The binder covers a patch of the target made of the end of one helix, a neighbouring strand and several exposed loops, with both charged and greasy spots. The target is the head decoration protein D of bacteriophage lambda, which helps stabilise the phage's capsid. The binder is an antibody Fv, a heavy-chain and a light-chain variable domain. All structures and binding outcomes here are computed; none has been measured in a lab.

Target: MNEGFLGRHSLSGERAATDGHPLILQHLPLSAKGKQAALSPGTVMVRVVESGVVGYEPFLSTDADGSMVAVVDTPCDPTGANGEKSALCIVHGCAKEHMLKTGDGVALTDVQLAELAENGIFAV
Starting design: VH: QVQLQQSGPELVKPGVSVKISCKASGYTFTKANIYWVKQRPGQGLEWIGWIKPRSGDTKYNEKFKGKATLTADTSSSTASMQLSSLTSEDSAVYFCARLKRPEDTYWGQGTSVTVSS VL: DIVLTQSPASLAVSLGQRATISCRASESIEYQGINSLNWYQQKPGQPPKLLIYRASFLQSGIPARFSGSGSRTDFTLTINPVEADDVATYYCQQLFKGLITFGSGTKLEIK

Predicted starting complex, target first:
């Protein structure tokens, strides 16, 4: 946790994954819409297909049940000329419940938390 | 082909309730949500609420809490809206629409409700 | 609650000219760069028809003479060139934090 302070600013308090639990992280490719703005830790993601290409973008509170597949773990800035093309996401493991939110800033309901758990992402 | 088929027009007396149905076909009903819109003659569009058919979760415009009740029956692929304690202000065309990321264009044909006083 | 104010309430445009319709939100509807602001066209006796979604994306099957722009509180629908088939009422719609709101509407006529 505290090897020097290098990078702790982005890791402590800015990541969705809980400490000390096994997890699977993946860099997930962002859709065109997923690249429109910075993604904060805890943002819930959906998979979309654009012109035959799979990409990921924020889940919106008005999206159908069953769409949530990943959670952004650490901050991701896809904007600008040198923007990230993928987000580091939790695809299996434990996430900090208080950080979980939709792409439009709404806290998850108990039903949505249960859906994430069915997909192997557990809110703690 | 996605279709939302609404029930027929209603002519009702003040004080009663009416239930409008919206039958979905051409897609998996639980994979998209349904929202409802009111339009009085010659006036604009007002959002009433939405329902997520899989969970039954709903959200209402505050103006319509106590007036509208949204339900969904996954076995019949039908969303319904009950309007209670009808007054002349409730006379309008009511639309159901599929709520699935903003690129969706599927609306019901509308149901006319006339409350005669 | 967010209020969407459209201007003008009505407008008359010559065939072949540009029509510009404004939609202003009472507070920013942008969250993490996403502006879920849609534009609809409605002709009498018909349900609304989606033209533009997420402020600037053209819906499949809609002619390229329709375009949208804007962010946060200020949004614009542009029709260029205007054709006779464009006589209709136009509505903006927002989806923000689980709520849906429609603008007051703009009636487009050919002069």

Residues are numbered sequentially along each chain as shown. In the starting design, the heavy-chain lies mainly over the target loop Ser61 to Asp65, where heavy-chain Asn33 and Lys52 hydrogen-bond to the backbone and heavy-chain Arg101 forms salt bridges with target Glu57 and Asp63. The light-chain reaches target Lys33 and Gln36 on the helix, Ser40, and the loop from Gly103 to Val106. This design is the first incumbent.

## Candidate 1: heavy-chain N33L + light-chain L95M

**Problem.** Heavy-chain Asn33, in CDR-H1, hydrogen-bonds through its side chain to the backbone of target Thr62 and Asp63 and packs against Ala64. Light-chain Leu95, in CDR-L3, only grazes Thr62. How does the N33L + L95M candidate fare against the target compared with the incumbent?

**Solution.** It is predicted to fare better, and becomes the incumbent. Leu33 gives up the hydrogen bonds and rests on Thr62, while Met95 makes light contact with Thr62 and Asp104. Light-chain Phe96 now packs on Asp104. The contact list looks no richer, so it does not explain the gain, and the two edits cannot be separated.

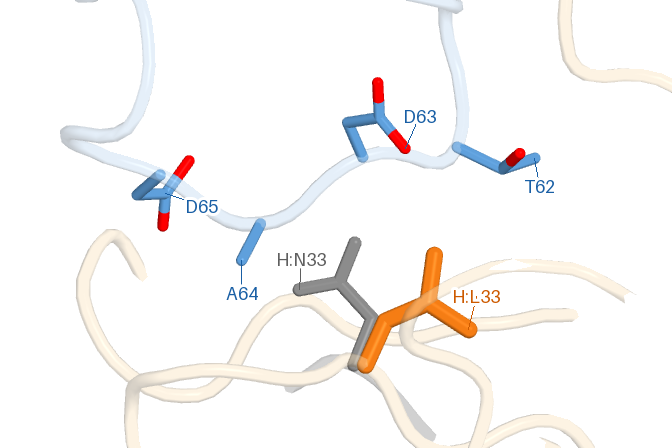
Heavy-chain N33L, with the old side chain in gray, the new one in orange and target residues Thr62, Asp63, Ala64 and Asp65 in blue. Each close-up shows one of several predicted models, with close polar atoms joined by dashes; the description keeps to bonds found in a majority of the models.

## Candidate 2: heavy-chain L33N + light-chain K97G

**Problem.** Leu33 packs on target Thr62. Light-chain Lys97, in CDR-L3, packs on Val106 and makes a hydrogen bond from its backbone to Asp104. One edit restores the original Asn33; the other strips a side chain away. Is predicted binding gained or reduced with L33N + K97G?

**Solution.** Reduced, according to the prediction, so the incumbent stays. Asn33 recovers its hydrogen bonds to the Thr62 and Asp63 backbone. Gly97 keeps the backbone hydrogen bond to Asp104 but has no side chain to cover Val106. That lost packing may contribute, though the reversal at position 33 shares the result.

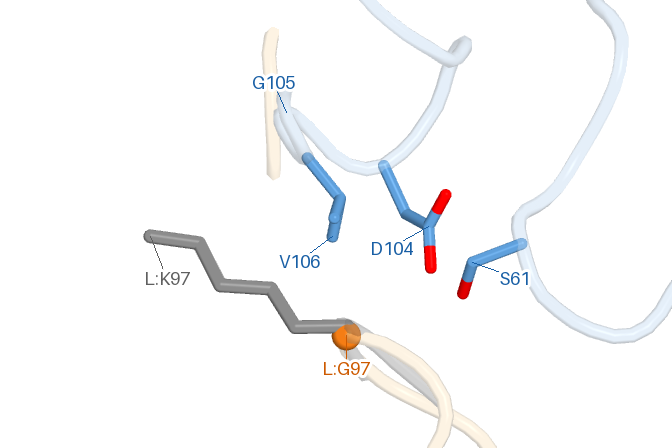
Light-chain K97G, near target residues Ser61, Asp104, Gly105 and Val106.

## Candidate 3: heavy-chain R101H + light-chain F57W

**Problem.** Heavy-chain Arg101, in CDR-H3, packs on target Glu57 and Asp63 and forms salt bridges with both. Light-chain Phe57, in CDR-L2, packs on Lys33 and Gln36. Does R101H + F57W favour binding or disfavour it?

**Solution.** Neither, by prediction: it ranks about level with the incumbent, which is kept. His101 only skims Lys33, Glu57 and Asp63, and the salt bridges are gone. Trp57 covers Ala32 as well as Lys33 and Gln36. Perhaps the larger aromatic surface offsets the lost charge pairing, but the pair of edits cannot show this.

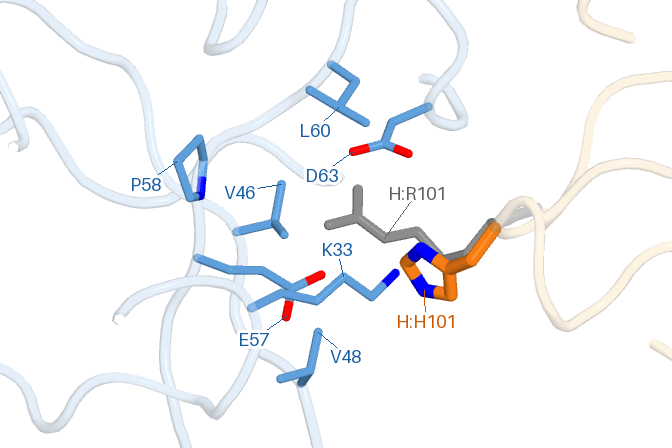
Heavy-chain R101H, near target residues including Lys33, Glu57 and Asp63.

## Candidate 4: light-chain F57H + light-chain G98A

**Problem.** Phe57 still packs on target Lys33 and Gln36. Light-chain Gly98, in CDR-L3, sits close to Ser61, Thr62 and Asp104 with only slight contact. Is this binder predicted to be a worse binder after F57H + G98A than the incumbent is?

**Solution.** Yes, it is predicted to bind far worse, and it is dropped. The model finds no placement it trusts, so no new contacts can be read for either residue. Histidine is smaller and more polar than phenylalanine, which may weaken the cover over the helix, but Ala98 could equally be responsible.

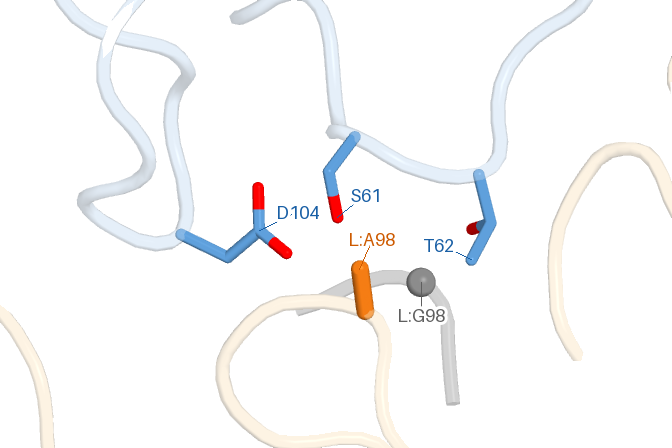
Light-chain G98A, near target residues Ser61, Thr62 and Asp104.

## Candidate 5: light-chain G98L

**Problem.** Gly98 again makes only slight contact with target Ser61, Thr62 and Asp104. Here a large greasy side chain is added there, and nothing else changes. Characterise the predicted binding outcome of G98L.

**Solution.** Severely impaired binding, on the model's estimate; the incumbent stands. Again the complex has no reliable placement. A likely reason is size: glycine leaves room at this close approach, and leucine may not fit with the rest of the incumbent unchanged.

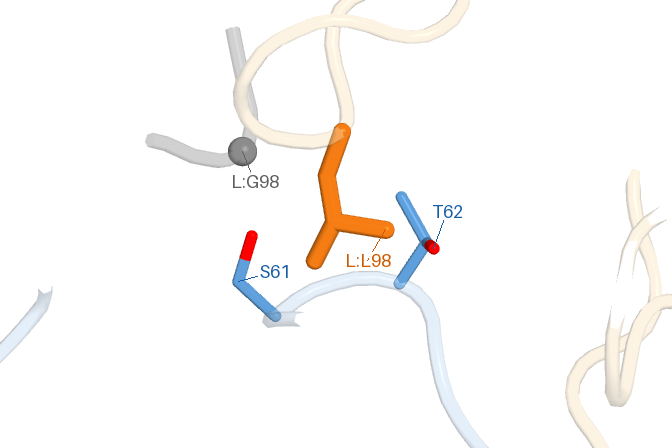
Light-chain G98L, near target residues Ser61 and Thr62.

## Candidate 6: heavy-chain K100I + light-chain G98L

**Problem.** Heavy-chain Lys100, in CDR-H3, grazes target Thr62 and Asp63 without a firm contact. Light-chain Gly98 is as before, and the same leucine is introduced, now alongside K100I. Tell me if this pair compromises predicted binding.

**Solution.** It doesn't; it is predicted to strengthen binding greatly, and it becomes the incumbent. Ile100 packs on Ala64, with a backbone-to-backbone hydrogen bond there. Leu98 packs on Ser61 and Val106, and its backbone hydrogen-bonds to Ser61. Heavy-chain Lys52 gains a salt bridge with Asp65. Greasy side chains plausibly suit Ala64 and Val106. Leu98 alone fails in the previous candidate, so its benefit seems to depend on its partner; K100I alone is untested.

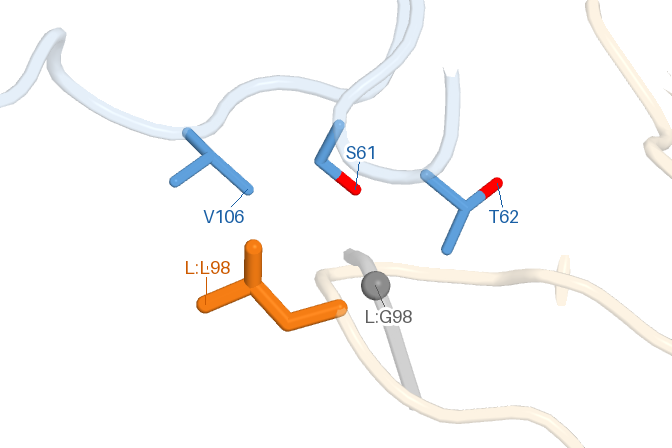
Light-chain G98L in the paired candidate, near target residues Ser61, Thr62 and Val106.

## Candidate 7: light-chain Y31F

**Problem.** Light-chain Tyr31, in CDR-L1, packs on target Lys101, Asp104 and Gly105. The edit removes only its hydroxyl group. How does the Y31F candidate fare against the target compared with the incumbent?

**Solution.** It is predicted to fare far worse, and is not carried forward. No dependable pose emerges. The aromatic ring is retained, so the loss points to the polar hydroxyl, yet the incumbent shows no hydrogen bond from it to the target. The contacts leave this result unexplained.

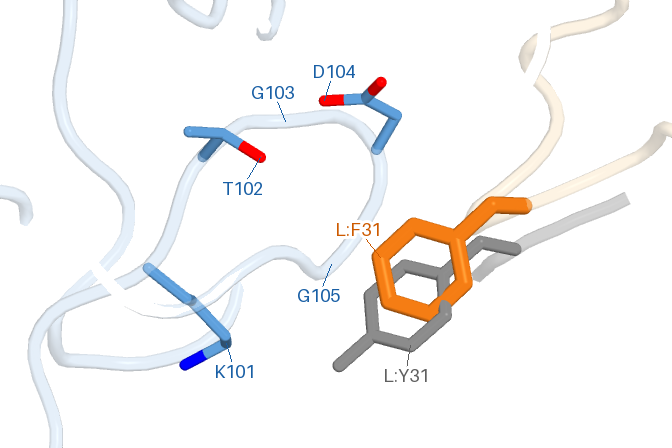
Light-chain Y31F, near target residues Lys101, Thr102, Gly103, Asp104 and Gly105.

## Candidate 8: light-chain Q32H + light-chain G33V

**Problem.** Light-chain Gln32, in CDR-L1, hydrogen-bonds to target Ser40. Its neighbour Gly33 lightly touches Ala37. Is predicted binding gained or reduced with Q32H + G33V?

**Solution.** Sharply reduced, the model predicts, so the incumbent remains. The binder settles in a different pose: His32 packs on Val106 instead of bonding to Ser40, and Val33 has no lasting contact. Valine's added bulk in place of glycine may help push the loop away, though the two edits are not separated.

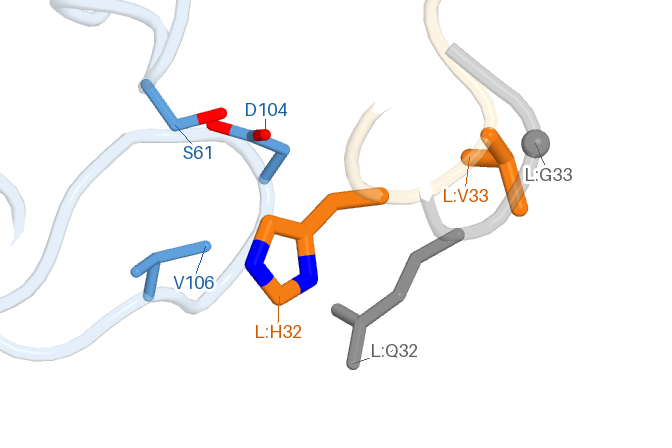
Light-chain Q32H and G33V, with the old binder laid onto the new pose, near target residues Ser61, Asp104 and Val106.

## Candidate 9: heavy-chain L99R

**Problem.** Heavy-chain Leu99, in CDR-H3, packs on target Thr62. Arginine brings length and positive charge to a loop that also carries Asp63. Does L99R favour binding or disfavour it?

**Solution.** It is predicted to disfavour it, and the incumbent stays. This is instructive, because Arg99 still packs on Thr62, adds a hydrogen bond to its backbone and forms a salt bridge with Asp63. The cost of stripping water from a full charge may outweigh these contacts.

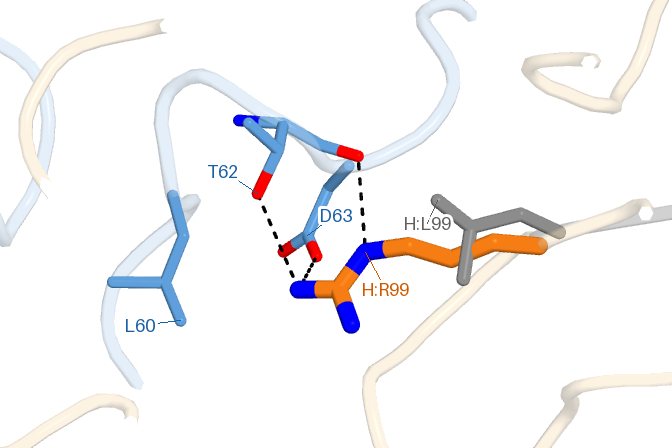
Heavy-chain L99R, near target residues Leu60, Thr62 and Asp63.

## Candidate 10: heavy-chain L99Q

**Problem.** The same Leu99, packed on target Thr62, is now replaced by a side chain that is polar but uncharged. Is this binder predicted to be a worse binder after L99Q than the incumbent is?

**Solution.** No, it is predicted to bind better, and it becomes the incumbent. Gln99 trades the packing for a side-chain hydrogen bond to the backbone of Thr62. Arginine makes that bond too, so the bond alone is not the answer; glutamine probably gains it without the burden of a charge.

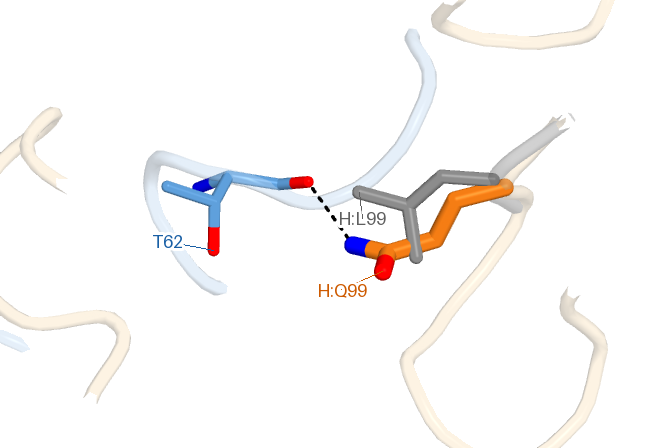
Heavy-chain L99Q, near target residue Thr62.

## Candidate 11: heavy-chain R101Y

**Problem.** In the current incumbent, heavy-chain Arg101 no longer has its salt bridges; its one listed contact is an unfavourable closeness to the like-charged target Lys33. Characterise the predicted binding outcome of R101Y.

**Solution.** Badly impaired binding, as modelled, so the edit is discarded. Tyr101 has no trustworthy position. Removing a like-charge clash might be expected to help, so the listed contacts do not account for this loss.

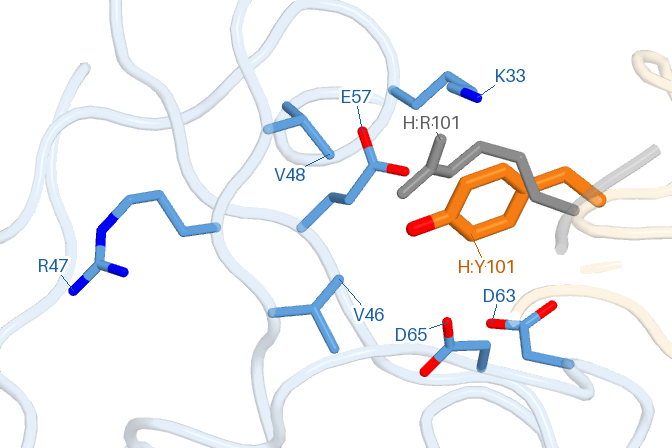
Heavy-chain R101Y, near target residues including Lys33, Glu57, Asp63 and Asp65.

## Candidate 12: light-chain F57L + light-chain L98W

**Problem.** Phe57 packs on target Ala32, Lys33 and Gln36. Leu98 packs on Ser61 and Val106, with a backbone hydrogen bond to Ser61. Tell me if F57L + L98W compromises predicted binding.

**Solution.** Yes, binding is predicted to be heavily compromised, and the incumbent is retained. Leu57 reaches only Gln36. Trp98 keeps the backbone bond to Ser61 but loses the packing, and heavy-chain Ile100 comes off Ala64. Tryptophan may be too bulky for the space that leucine fills, but the smaller residue at 57 may also contribute.

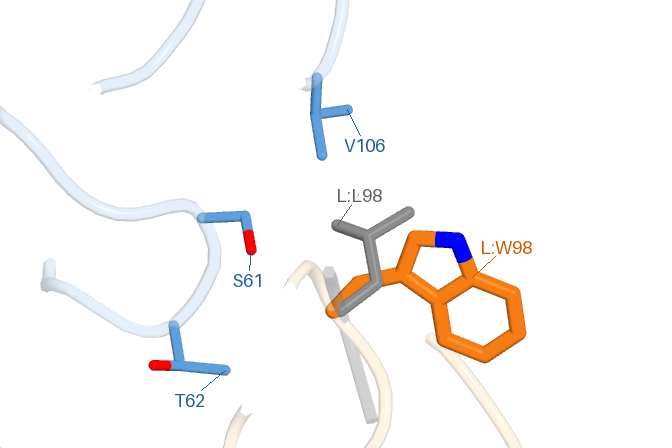
Light-chain L98W, near target residues Ser61, Thr62 and Val106.

## Candidate 13: heavy-chain L33N + light-chain L98E

**Problem.** Leu33 now only brushes target Thr62 and Ala64. Leu98 packs on Ser61 and Val106 and bonds to Ser61 through its backbone. How does the L33N + L98E candidate fare against the target compared with the incumbent?

**Solution.** It is predicted to fare about equally, so the incumbent is kept. Asn33 hydrogen-bonds to the backbone of Thr62 and Asp63 and packs on Ala64, while Gln99 loses its bond to Thr62. Glu98 keeps the Ser61 bond and the packing on Val106, perhaps through the carbon part of its side chain.

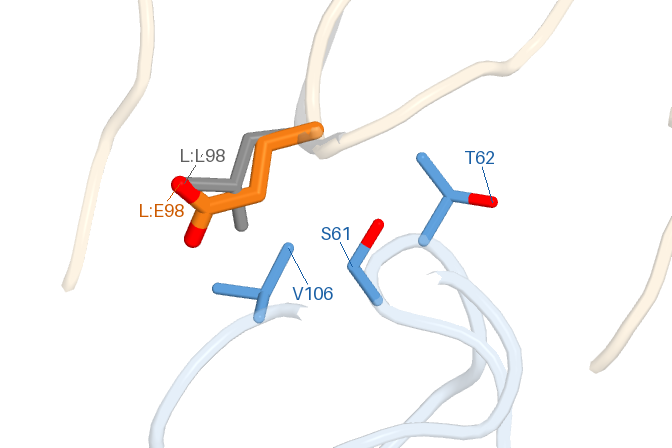
Light-chain L98E, near target residues Ser61, Thr62 and Val106.

## Candidate 14: heavy-chain K52P + light-chain R54V

**Problem.** Heavy-chain Lys52, in CDR-H2, hydrogen-bonds to the backbone of target Asp63 and forms a salt bridge with Asp65. Light-chain Arg54, in CDR-L2, packs on Lys33 and hydrogen-bonds to its backbone. Is predicted binding gained or reduced with K52P + R54V?

**Solution.** Greatly reduced, by prediction, and the incumbent stands. Neither new residue has a confident position. Proline and valine cannot replace the side-chain hydrogen bonds or the salt bridge, a likely reason for the loss, though the share of each edit is unknown.

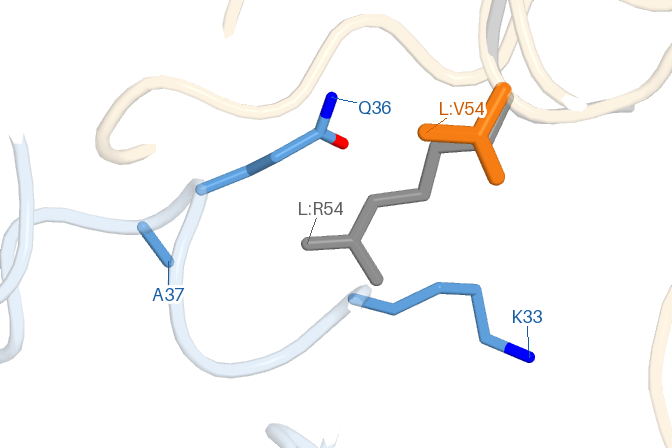
Light-chain R54V, with the variant laid onto the earlier design's pose, near target residues Lys33, Gln36 and Ala37.

## The design that stands

The overall best is the incumbent from candidate 10. It carries heavy-chain N33L + L99Q + K100I and light-chain L95M + G98L, and is predicted to bind far better than the starting design.

Final design: VH: QVQLQQSGPELVKPGVSVKISCKASGYTFTKALIYWVKQRPGQGLEWIGWIKPRSGDTKYNEKFKGKATLTADTSSSTASMQLSSLTSEDSAVYFCARQIRPEDTYWGQGTSVTVSS VL: DIVLTQSPASLAVSLGQRATISCRASESIEYQGINSLNWYQQKPGQPPKLLIYRASFLQSGIPARFSGSGSRTDFTLTINPVEADDVATYYCQQMFKLLITFGSGTKLEIK

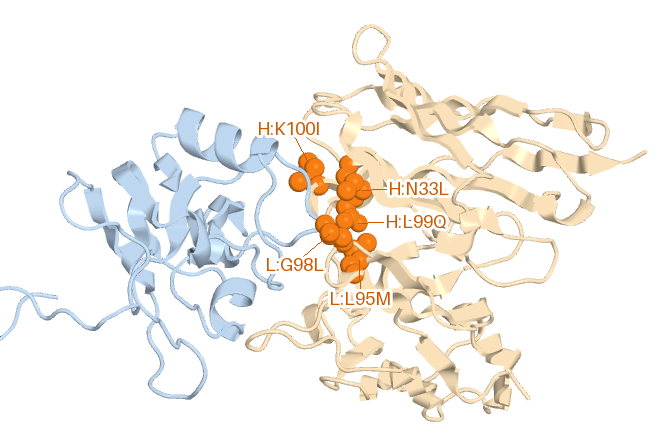
The whole final complex, with the target in pale blue, the binder in pale orange and the side chains that differ from the start as orange spheres.

## What this target wants from a binder

Over the target loop Ser61 to Asp65, the predictions favour a mix of chemistries. Heavy-chain 99 does best with a neutral polar side chain that bonds to the Thr62 backbone; a full positive charge there is disfavoured despite its extra contacts. Heavy-chain 100 appears to suit a greasy residue against Ala64, though only together with light-chain Leu98. Heavy-chain Lys52 pairs sensibly with Asp65, and its loss coincides with a collapse, alongside R54V. Heavy-chain 33 is less clear: leucine and asparagine both appear in good designs.

Light-chain 98 depends on its surroundings. Leucine fails alone but succeeds with Ile100, glutamate is tolerated alongside L33N, and tryptophan appears in a failed pair. At light-chain 57, over Lys33 and Gln36, the predictions favour a large aromatic: tryptophan holds level, while histidine and leucine appear only in failing pairs.

Light-chain Tyr31 is best left whole. Light-chain Gln32 and Gly33, near Ser40 and Ala37, are best kept together, as is Lys97 by Val106, though these rest on paired edits. Heavy-chain Arg101 should not become tyrosine, though histidine is tolerated alongside F57W. Above all, the predictions caution against counting contacts: a new salt bridge or hydrogen bond does not guarantee a better binder.